# A nanobody on the helices and terminal strand of barstar

The surface covered by this nanobody ran across helices of the target and along the neighbouring C-terminal strand, mixing nonpolar side chains, charged groups and exposed backbone. The target was barstar from Crossiella, a member of the family that inhibits the ribonuclease barnase.

Target sequence: MTPVEHVVDGSTLRTGRAALAAFAEALSFPDYFGGNLDALYDCLTDLSWLPAVEHHVHWTHAEVLRRNDPDAFAGISEVLADAVAANPLLTVRVTA

Starting nanobody: EVQLVESGGGLVQAGGSLRLSCVASGITISTHIMAWYRQPPGNERDWVATIYKDRTKYADSVKGRFTVSRDNAKNTLYLQMNSLEPEDTATYYCWDQNRLIWGQGTLVTVSS

In silico complex, binder last:
């Protein structure tokens, strides 16, 4: 079974709202996604609408969010680390 | 100014062990998401291991052979590498995800 690769292109993501929307788009989150950190965690630890295989997420240009909305960057980063720990099918790489 | 300085790389025979160190200054690693990456010659940089709080996670290729840890009193991140194989040959980088900064890297060469 082949892992699925997902890219979150951070080059224009200057707010937490924009970043959360980009994660939702990249991973096809359900319409009930509330656009907040708790919702992000719940969706990342679920993924039942996607194939039951490994999912590799690569967040590129993450420095854009870090410079423009550092609190959102910190919150999203923590949720990603927690979700990866709770979901054995999920891996996340974050690069600047 | 934040700096990450890796050390401990070198030439080792297959089946051997090495311990890499990453000394951090300008940050407190105990509150950060820290990771090791490696870049094999001619290839892209691959994730190896992450540590955050008491949680660790490893790439499948290194599980059971590599252990990430830290010494908060020394502000130092470690990677213990056991049962090394030639495919582990790479430059190993320390990564601070909170600051999005890399160390300079330390070369590990595993000979058959």
């Amino acid at each position: 079974m082949t892992p699925v690769e997902h890219v979150v292109d951070g080059s224009t993501l200057r707010t937490g709202r924009a970043a959360l929307a980009a994660f939702a788009e990249a991973l096809s989150f359900p319409d009930y996604f509330g656009g907040n950190l708790d919702a992000l965690y719940d969706c990342l630890t679920d993924l039942s609408w996607l194939p039951a295989v490994e999912h590799h997420v690569h967040w590129t240009h993450a420095e854009v969010l870090r410079r423009n909305d550092p609190d959102a960057f910190a919150g999203i980063s923590e949720v990603l680390a927690d979700a990866v720990a709770a979901n054995p099918l999920l891996t996340v790489r974050v690069t600047a | 100014e934040v700096q990450l300085v890796e050390s401990g790389g070198g030439l080792v025979q297959a089946g051997g062990s090495l311990r890499l160190s990453c000394v951090a200054s300008g940050i407190t690693i105990s509150t950060h998401i820290m990771a090791w990456y490696r870049q094999p010659p001619g290839n892209e940089r691959d994730w190896v291991a992450t540590i955050y709080k008491d949680r660790t996670k490893y790439a499948d290729s290194v599980k059971g052979r590599f252990t990430v840890s830290r010494d908060n009193a020394k502000n130092t991140l470690y990677l213990q590498m056991n049962s090394l194989e030639p495919e582990d040959t790479a430059t190993y980088y320390c990564w601070d995800q909170n600051r999005l900064i890399w160390g300079q890297g330390t070369l590990v060469t595993v000979s058959s």

Every structure and binding outcome here came from computation, not experiment. Residues are numbered sequentially along each chain, without an antibody numbering scheme. Each variant carried one mutation and was compared with its parent, the best design up to that point.

## CDR2 and CDR3 against the helices

With serine in place of Arg55 in CDR2, the predicted binding outlook was positive. Both residues rested on target Ala85, but binder Trp47 now reached target Thr91, and binder Tyr52 hydrogen-bonded to target Glu78. A small side chain apparently sufficed and may have let others settle. This variant became the parent.

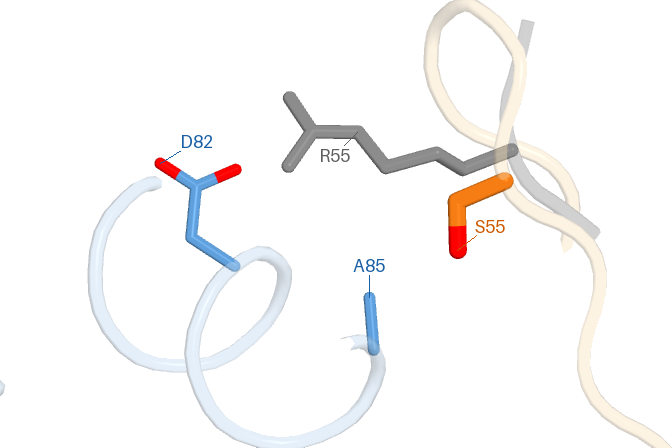
Serine (orange, the new side chain) in place of Arg55 (gray, the old), near target Asp82 and Ala85 (blue). Each close-up shows one of several predicted models, with close polar atoms joined by dashes; the text follows the consensus of the predictions, so the two can differ.

The variant with phenylalanine in place of Leu100, in CDR3, was predicted to bind less tightly than the parent. Leucine lay against target Ala62, Glu63, Arg66, Phe73 and Ala96. The ring added target Val94 and Thr95, but binder Tyr52 lost its hydrogen bond. Touching more surface need not mean fitting better, and leucine stayed.

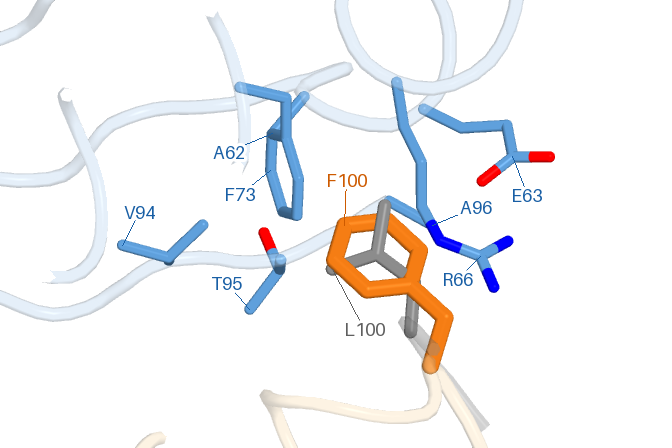
Phenylalanine in place of Leu100, among target Arg66, Phe73, Val94 and Thr95.

The binder with valine in place of Tyr52, in CDR2, outbound the parent in the prediction. Tyrosine had touched target Ala81 and bonded to Glu78; valine covered Ala81, Val84 and Ala85, a nonpolar patch that plausibly suited it. Binder Lys57 shifted a hydrogen bond from the backbone of target Val84 to that of Leu90, and binder Gln97 gained one to the backbone of target Val92. Valine was carried forward.

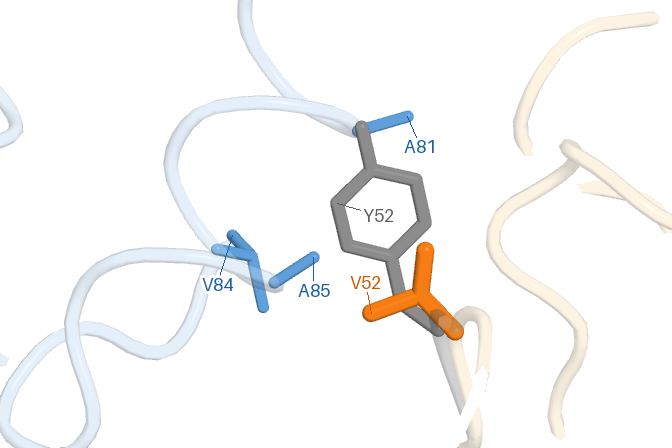
Valine in place of Tyr52 by target Ala81, Val84 and Ala85, with the old binder laid onto the new pose.

## CDR3 beside target Arg66 and Phe73

Leucine was tried in place of Arg99 in CDR3, and modelled binding held steady. Either side chain only grazed target Arg66, so the interface changed little. The parent kept arginine.

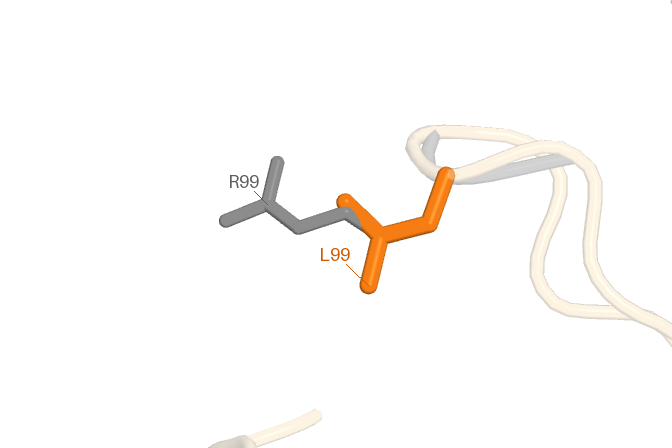
Leucine in place of Arg99, with no target residue near enough to draw.

Alanine in place of Leu100 seemed, by computation, strongly unfavorable to binding. Leucine had nestled among target Ala62, Glu63, Arg66 and Phe73, whereas this variant could not be placed reliably and was dropped. A methyl group was probably too short to fill that site.

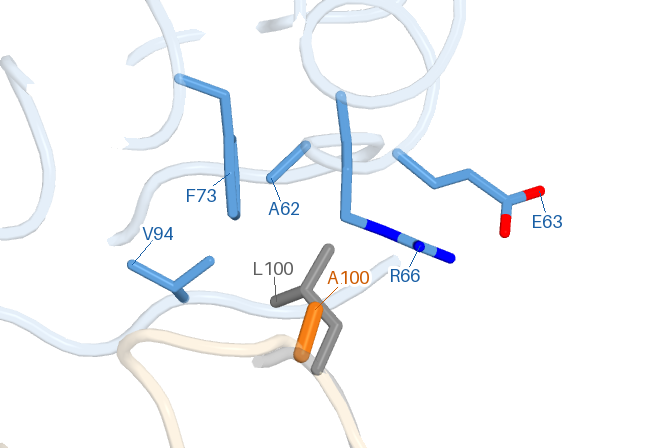
Alanine in place of Leu100, with target Ala62, Glu63, Arg66 and Phe73.

With arginine in place of Leu100, the target was predicted to be engaged far worse than by the parent. No dependable complex emerged, and leucine remained. Although target Glu63 offered an opposite charge, arginine would presumably have brought a long cation into nonpolar packing beside target Arg66.

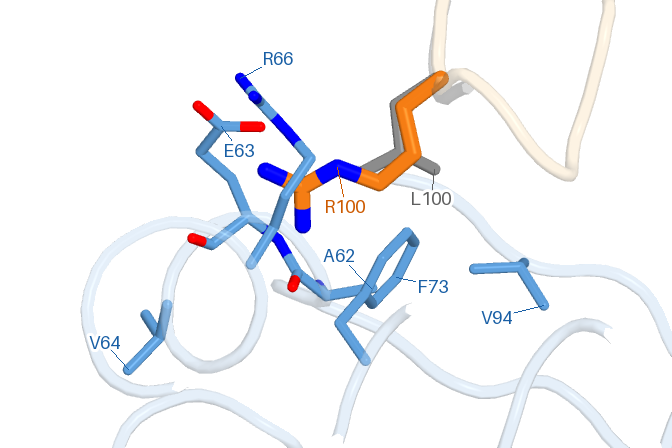
Arginine in place of Leu100, laid onto the parent's pose near target Glu63, Arg66 and Phe73.

Phenylalanine in place of Leu100, now in the parent carrying Val52, had a strongly negative computed outlook. Again the ring kept leucine's partners and spread farther, onto target Val94, Thr95 and Ala96. The contacts alone did not explain the loss, though a flat ring may have suited the site poorly. It was discarded.

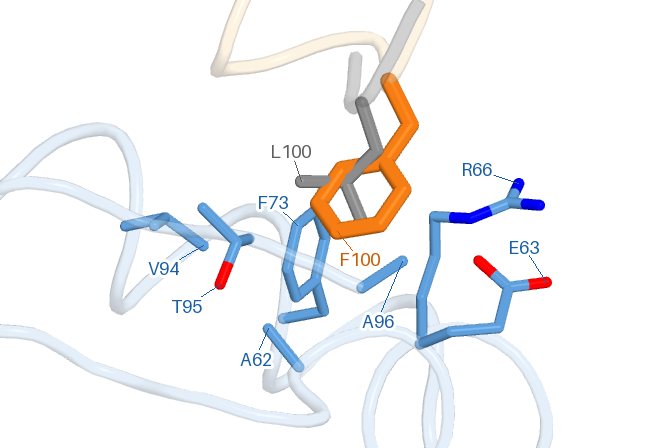
Phenylalanine in place of Leu100, with target Phe73, Val94, Thr95 and Ala96.

## CDR1 and CDR3 across the helical face

The complex with valine in place of Ile33, in CDR1, was modelled as tighter than the parent's. Isoleucine had touched target Leu80, Ala81 and Val84, while valine kept only Ala81. Elsewhere, binder Lys63 gained a salt bridge to target Glu54 and binder Trp47 met target Thr91, although binder Gln97 lost its bond to target Val92. Trimming the side chain may have let the framework seat better. Valine joined the parent.

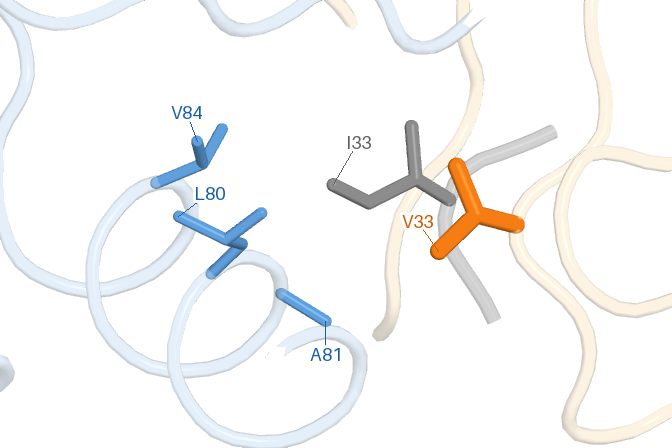
Valine in place of Ile33, facing target Leu80, Ala81 and Val84.

The binder with isoleucine in place of Leu100 was predicted to underperform the parent by a wide margin. It retained target Arg66, Phe73 and Ala96 but lost Ala62 and Glu63. Isoleucine has leucine's size but branches nearer the backbone, which suggested that shape mattered here. Leucine was retained.

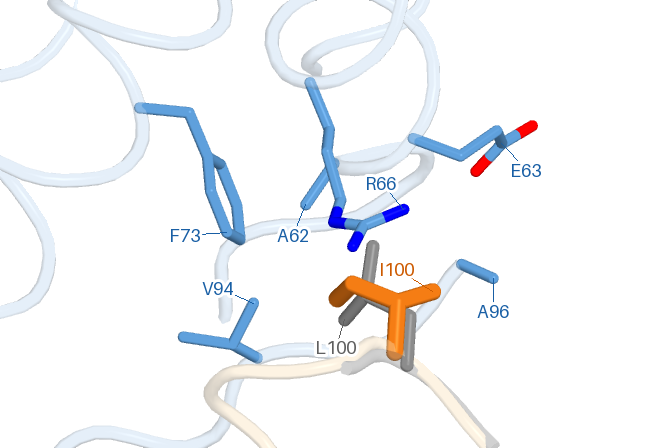
Isoleucine in place of Leu100, with target Ala62, Glu63, Arg66 and Phe73.

Alanine was tried in place of Leu100 in this newer parent, and modelled binding dropped steeply. Leucine's packing around target Phe73 gave way to an uncertain placement, again consistent with an underfilled site. The parent stood.

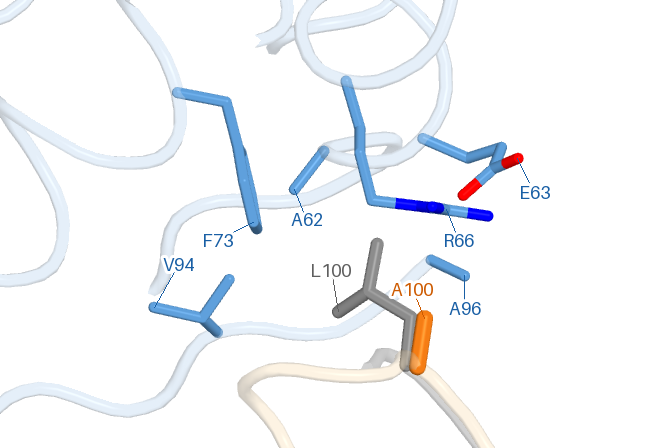
Alanine in place of Leu100, laid onto the parent's pose by target Ala62, Phe73 and Ala96.

## The terminal strand and its surroundings

Asparagine in place of Gln97, in CDR3, appeared highly unfavorable to predicted binding. Glutamine had lain against target Val94 and hydrogen-bonded to its backbone; the variant had no trustworthy bound arrangement. The same amide on a shorter stalk may have fallen short of the strand. Glutamine stayed.

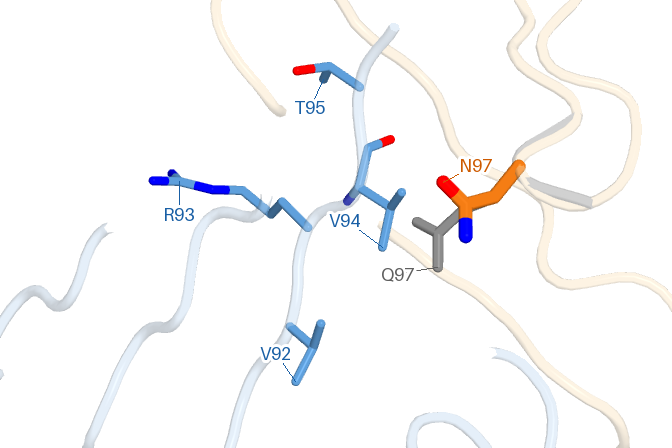
Asparagine in place of Gln97, laid onto the parent's pose along target Val92 to Thr95.

With leucine in place of Arg99, now alongside binder Val33, the target was engaged better in the model. Arginine had merely brushed target Arg66, whereas residue 99 now made a backbone hydrogen bond to it. Binder Leu100 let go of target Ala96. Removing a like charge may have eased the approach, but the earlier neutral result suggested that this depended on the parent. Leucine was adopted.

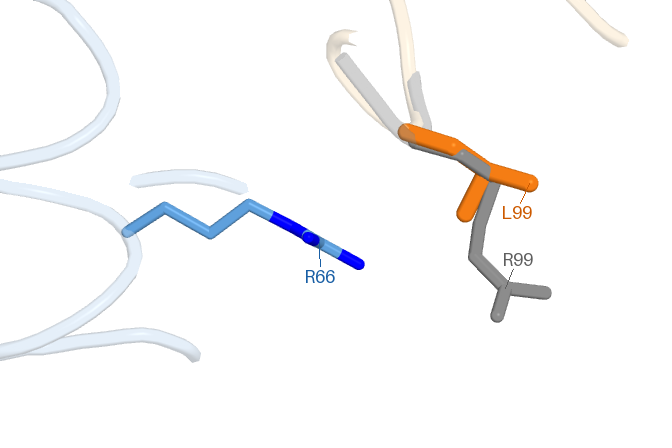
Leucine in place of Arg99, beside target Arg66.

For arginine in place of Lys57, in CDR2, the predicted outlook was sharply negative. Lysine had lain over target Val84 and Thr91 while hydrogen-bonding to the backbone of Asn87, Pro88 and Leu90. The variant could not be positioned with confidence and was set aside. A compact ammonium tip probably fitted among those backbone oxygens better than a broad guanidinium group.

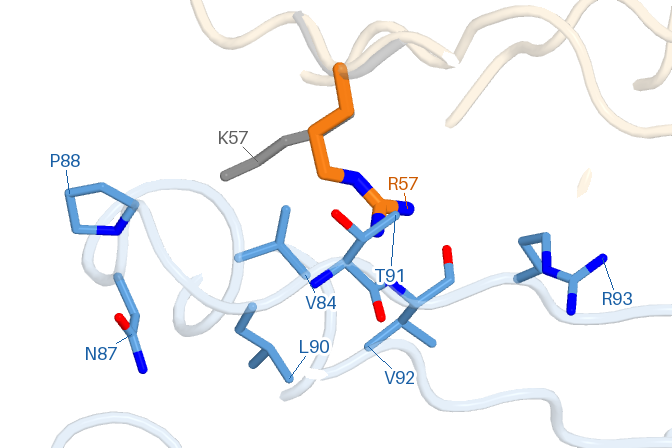
Arginine in place of Lys57, laid onto the parent's pose near target Asn87, Pro88 and Leu90.

The variant with phenylalanine in place of Gln97 was expected to bind far less tightly than the parent. It found no convincing placement and was not kept. The ring could not supply glutamine's hydrogen bond to target Val94, so, as with asparagine, loss of that bond was a plausible cause.

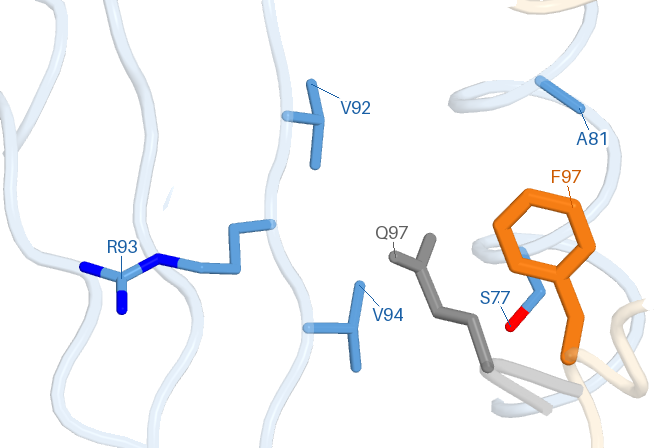
Phenylalanine in place of Gln97, with target Ser77, Ala81 and Val94.

## Around target Ala81 and Arg66

The binder with alanine in place of Val33 underperformed the parent in the computation. Valine's light touch on target Ala81 disappeared, as did the salt bridge from binder Lys63 and the hold of binder Lys57 on target Val84 and Pro88. Binder Gln97 regained its bond to target Val92, evidently without compensating. Valine stayed, its intermediate size apparently seating the binder best.

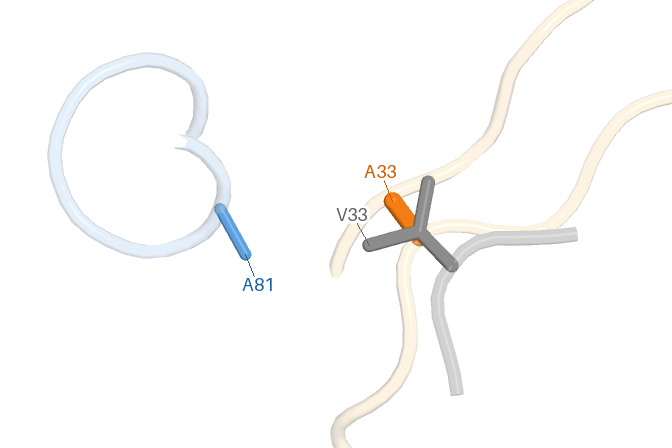
Alanine in place of Val33, opposite target Ala81.

Isoleucine was tried in place of Leu99, and predicted binding stayed about level. The backbone hydrogen bond to target Arg66 faded to a glancing contact, so that bond alone probably did not explain leucine's earlier gain. The parent was unchanged.

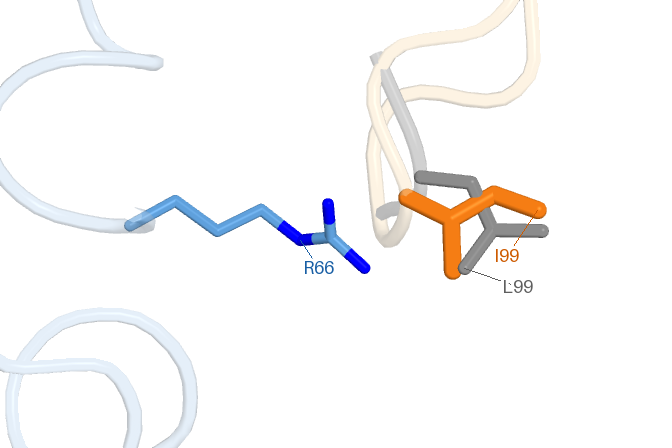
Isoleucine in place of Leu99, beside target Arg66.

Arginine in place of Lys53, in CDR2, seemed favorable to modelled binding. Lysine had touched target Ala85 and formed a salt bridge with Asp82. Arginine bridged to Glu78 as well as Asp82 while lying over Ala81 and Ala85. Its broad charged group likely suited acids spaced a helical turn apart, and it was kept.

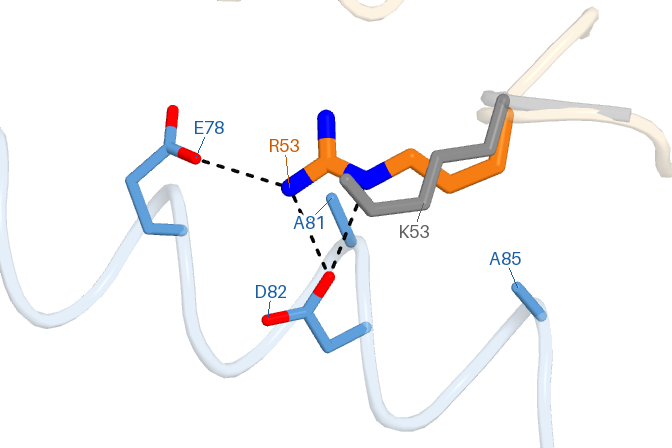
Arginine in place of Lys53, with target Glu78, Ala81, Asp82 and Ala85.

With valine in place of Leu100, predicted engagement was far worse than the parent's. Like isoleucine, valine touched target Arg66, Phe73 and Ala96 but missed Ala62 and Glu63, probably lacking the reach of leucine's forked tip. The mutation was dropped.

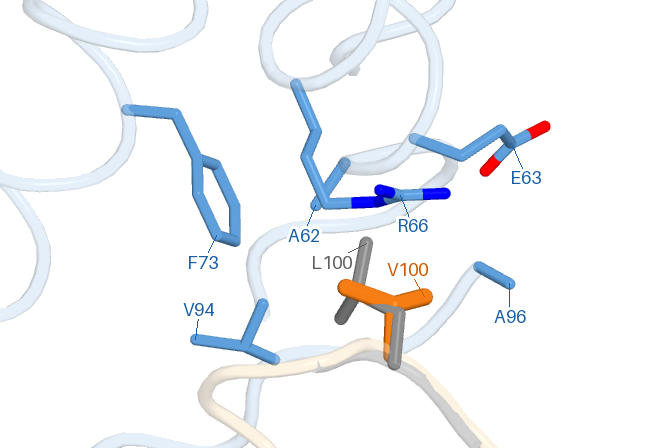
Valine in place of Leu100, with target Ala62, Glu63, Arg66 and Phe73.

## The whole interface

The best design carried Val33, Val52, Arg53, Ser55 and Leu99. It was predicted to bind far better than the starting nanobody, with a confidently modelled interface.

Final nanobody: EVQLVESGGGLVQAGGSLRLSCVASGITISTHVMAWYRQPPGNERDWVATIVRDSTKYADSVKGRFTVSRDNAKNTLYLQMNSLEPEDTATYYCWDQNLLIWGQGTLVTVSS

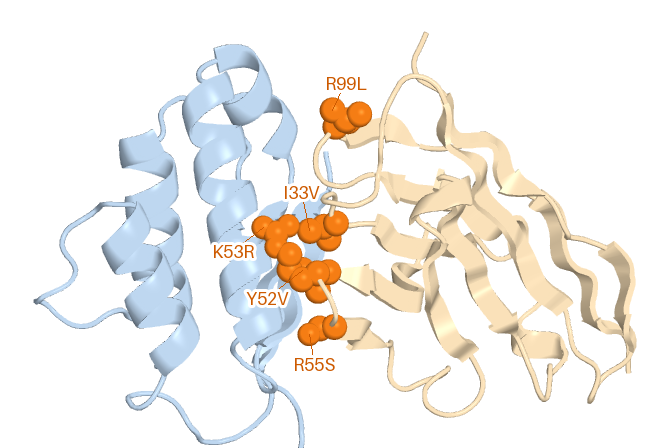
The final complex, with the target pale blue, the binder pale orange and the mutated side chains as orange spheres.

The predictions favored an interface anchored by binder Leu100 among target Ala62, Glu63, Arg66 and Phe73, binder Gln97 on the backbone of target Val94, and binder Lys57 on the backbone of target Pro88 and Leu90. These sites appeared to need, respectively, leucine's particular shape, an amide with enough reach, and a slim cation. Every replacement tried there was costly, so even conservative swaps looked best avoided. Binder Tyr37, Trp47 and Trp95 added aromatic packing along the strand, though they were never varied.

Along the helix bearing target Ala81, the predictions favored valine at binder positions 33 and 52, serine at 55, and arginine at 53 to span the target's acids. At binder position 33, both isoleucine and alanine did worse than valine. At 99, leucine beat arginine only in the later parent, and isoleucine served about as well as leucine.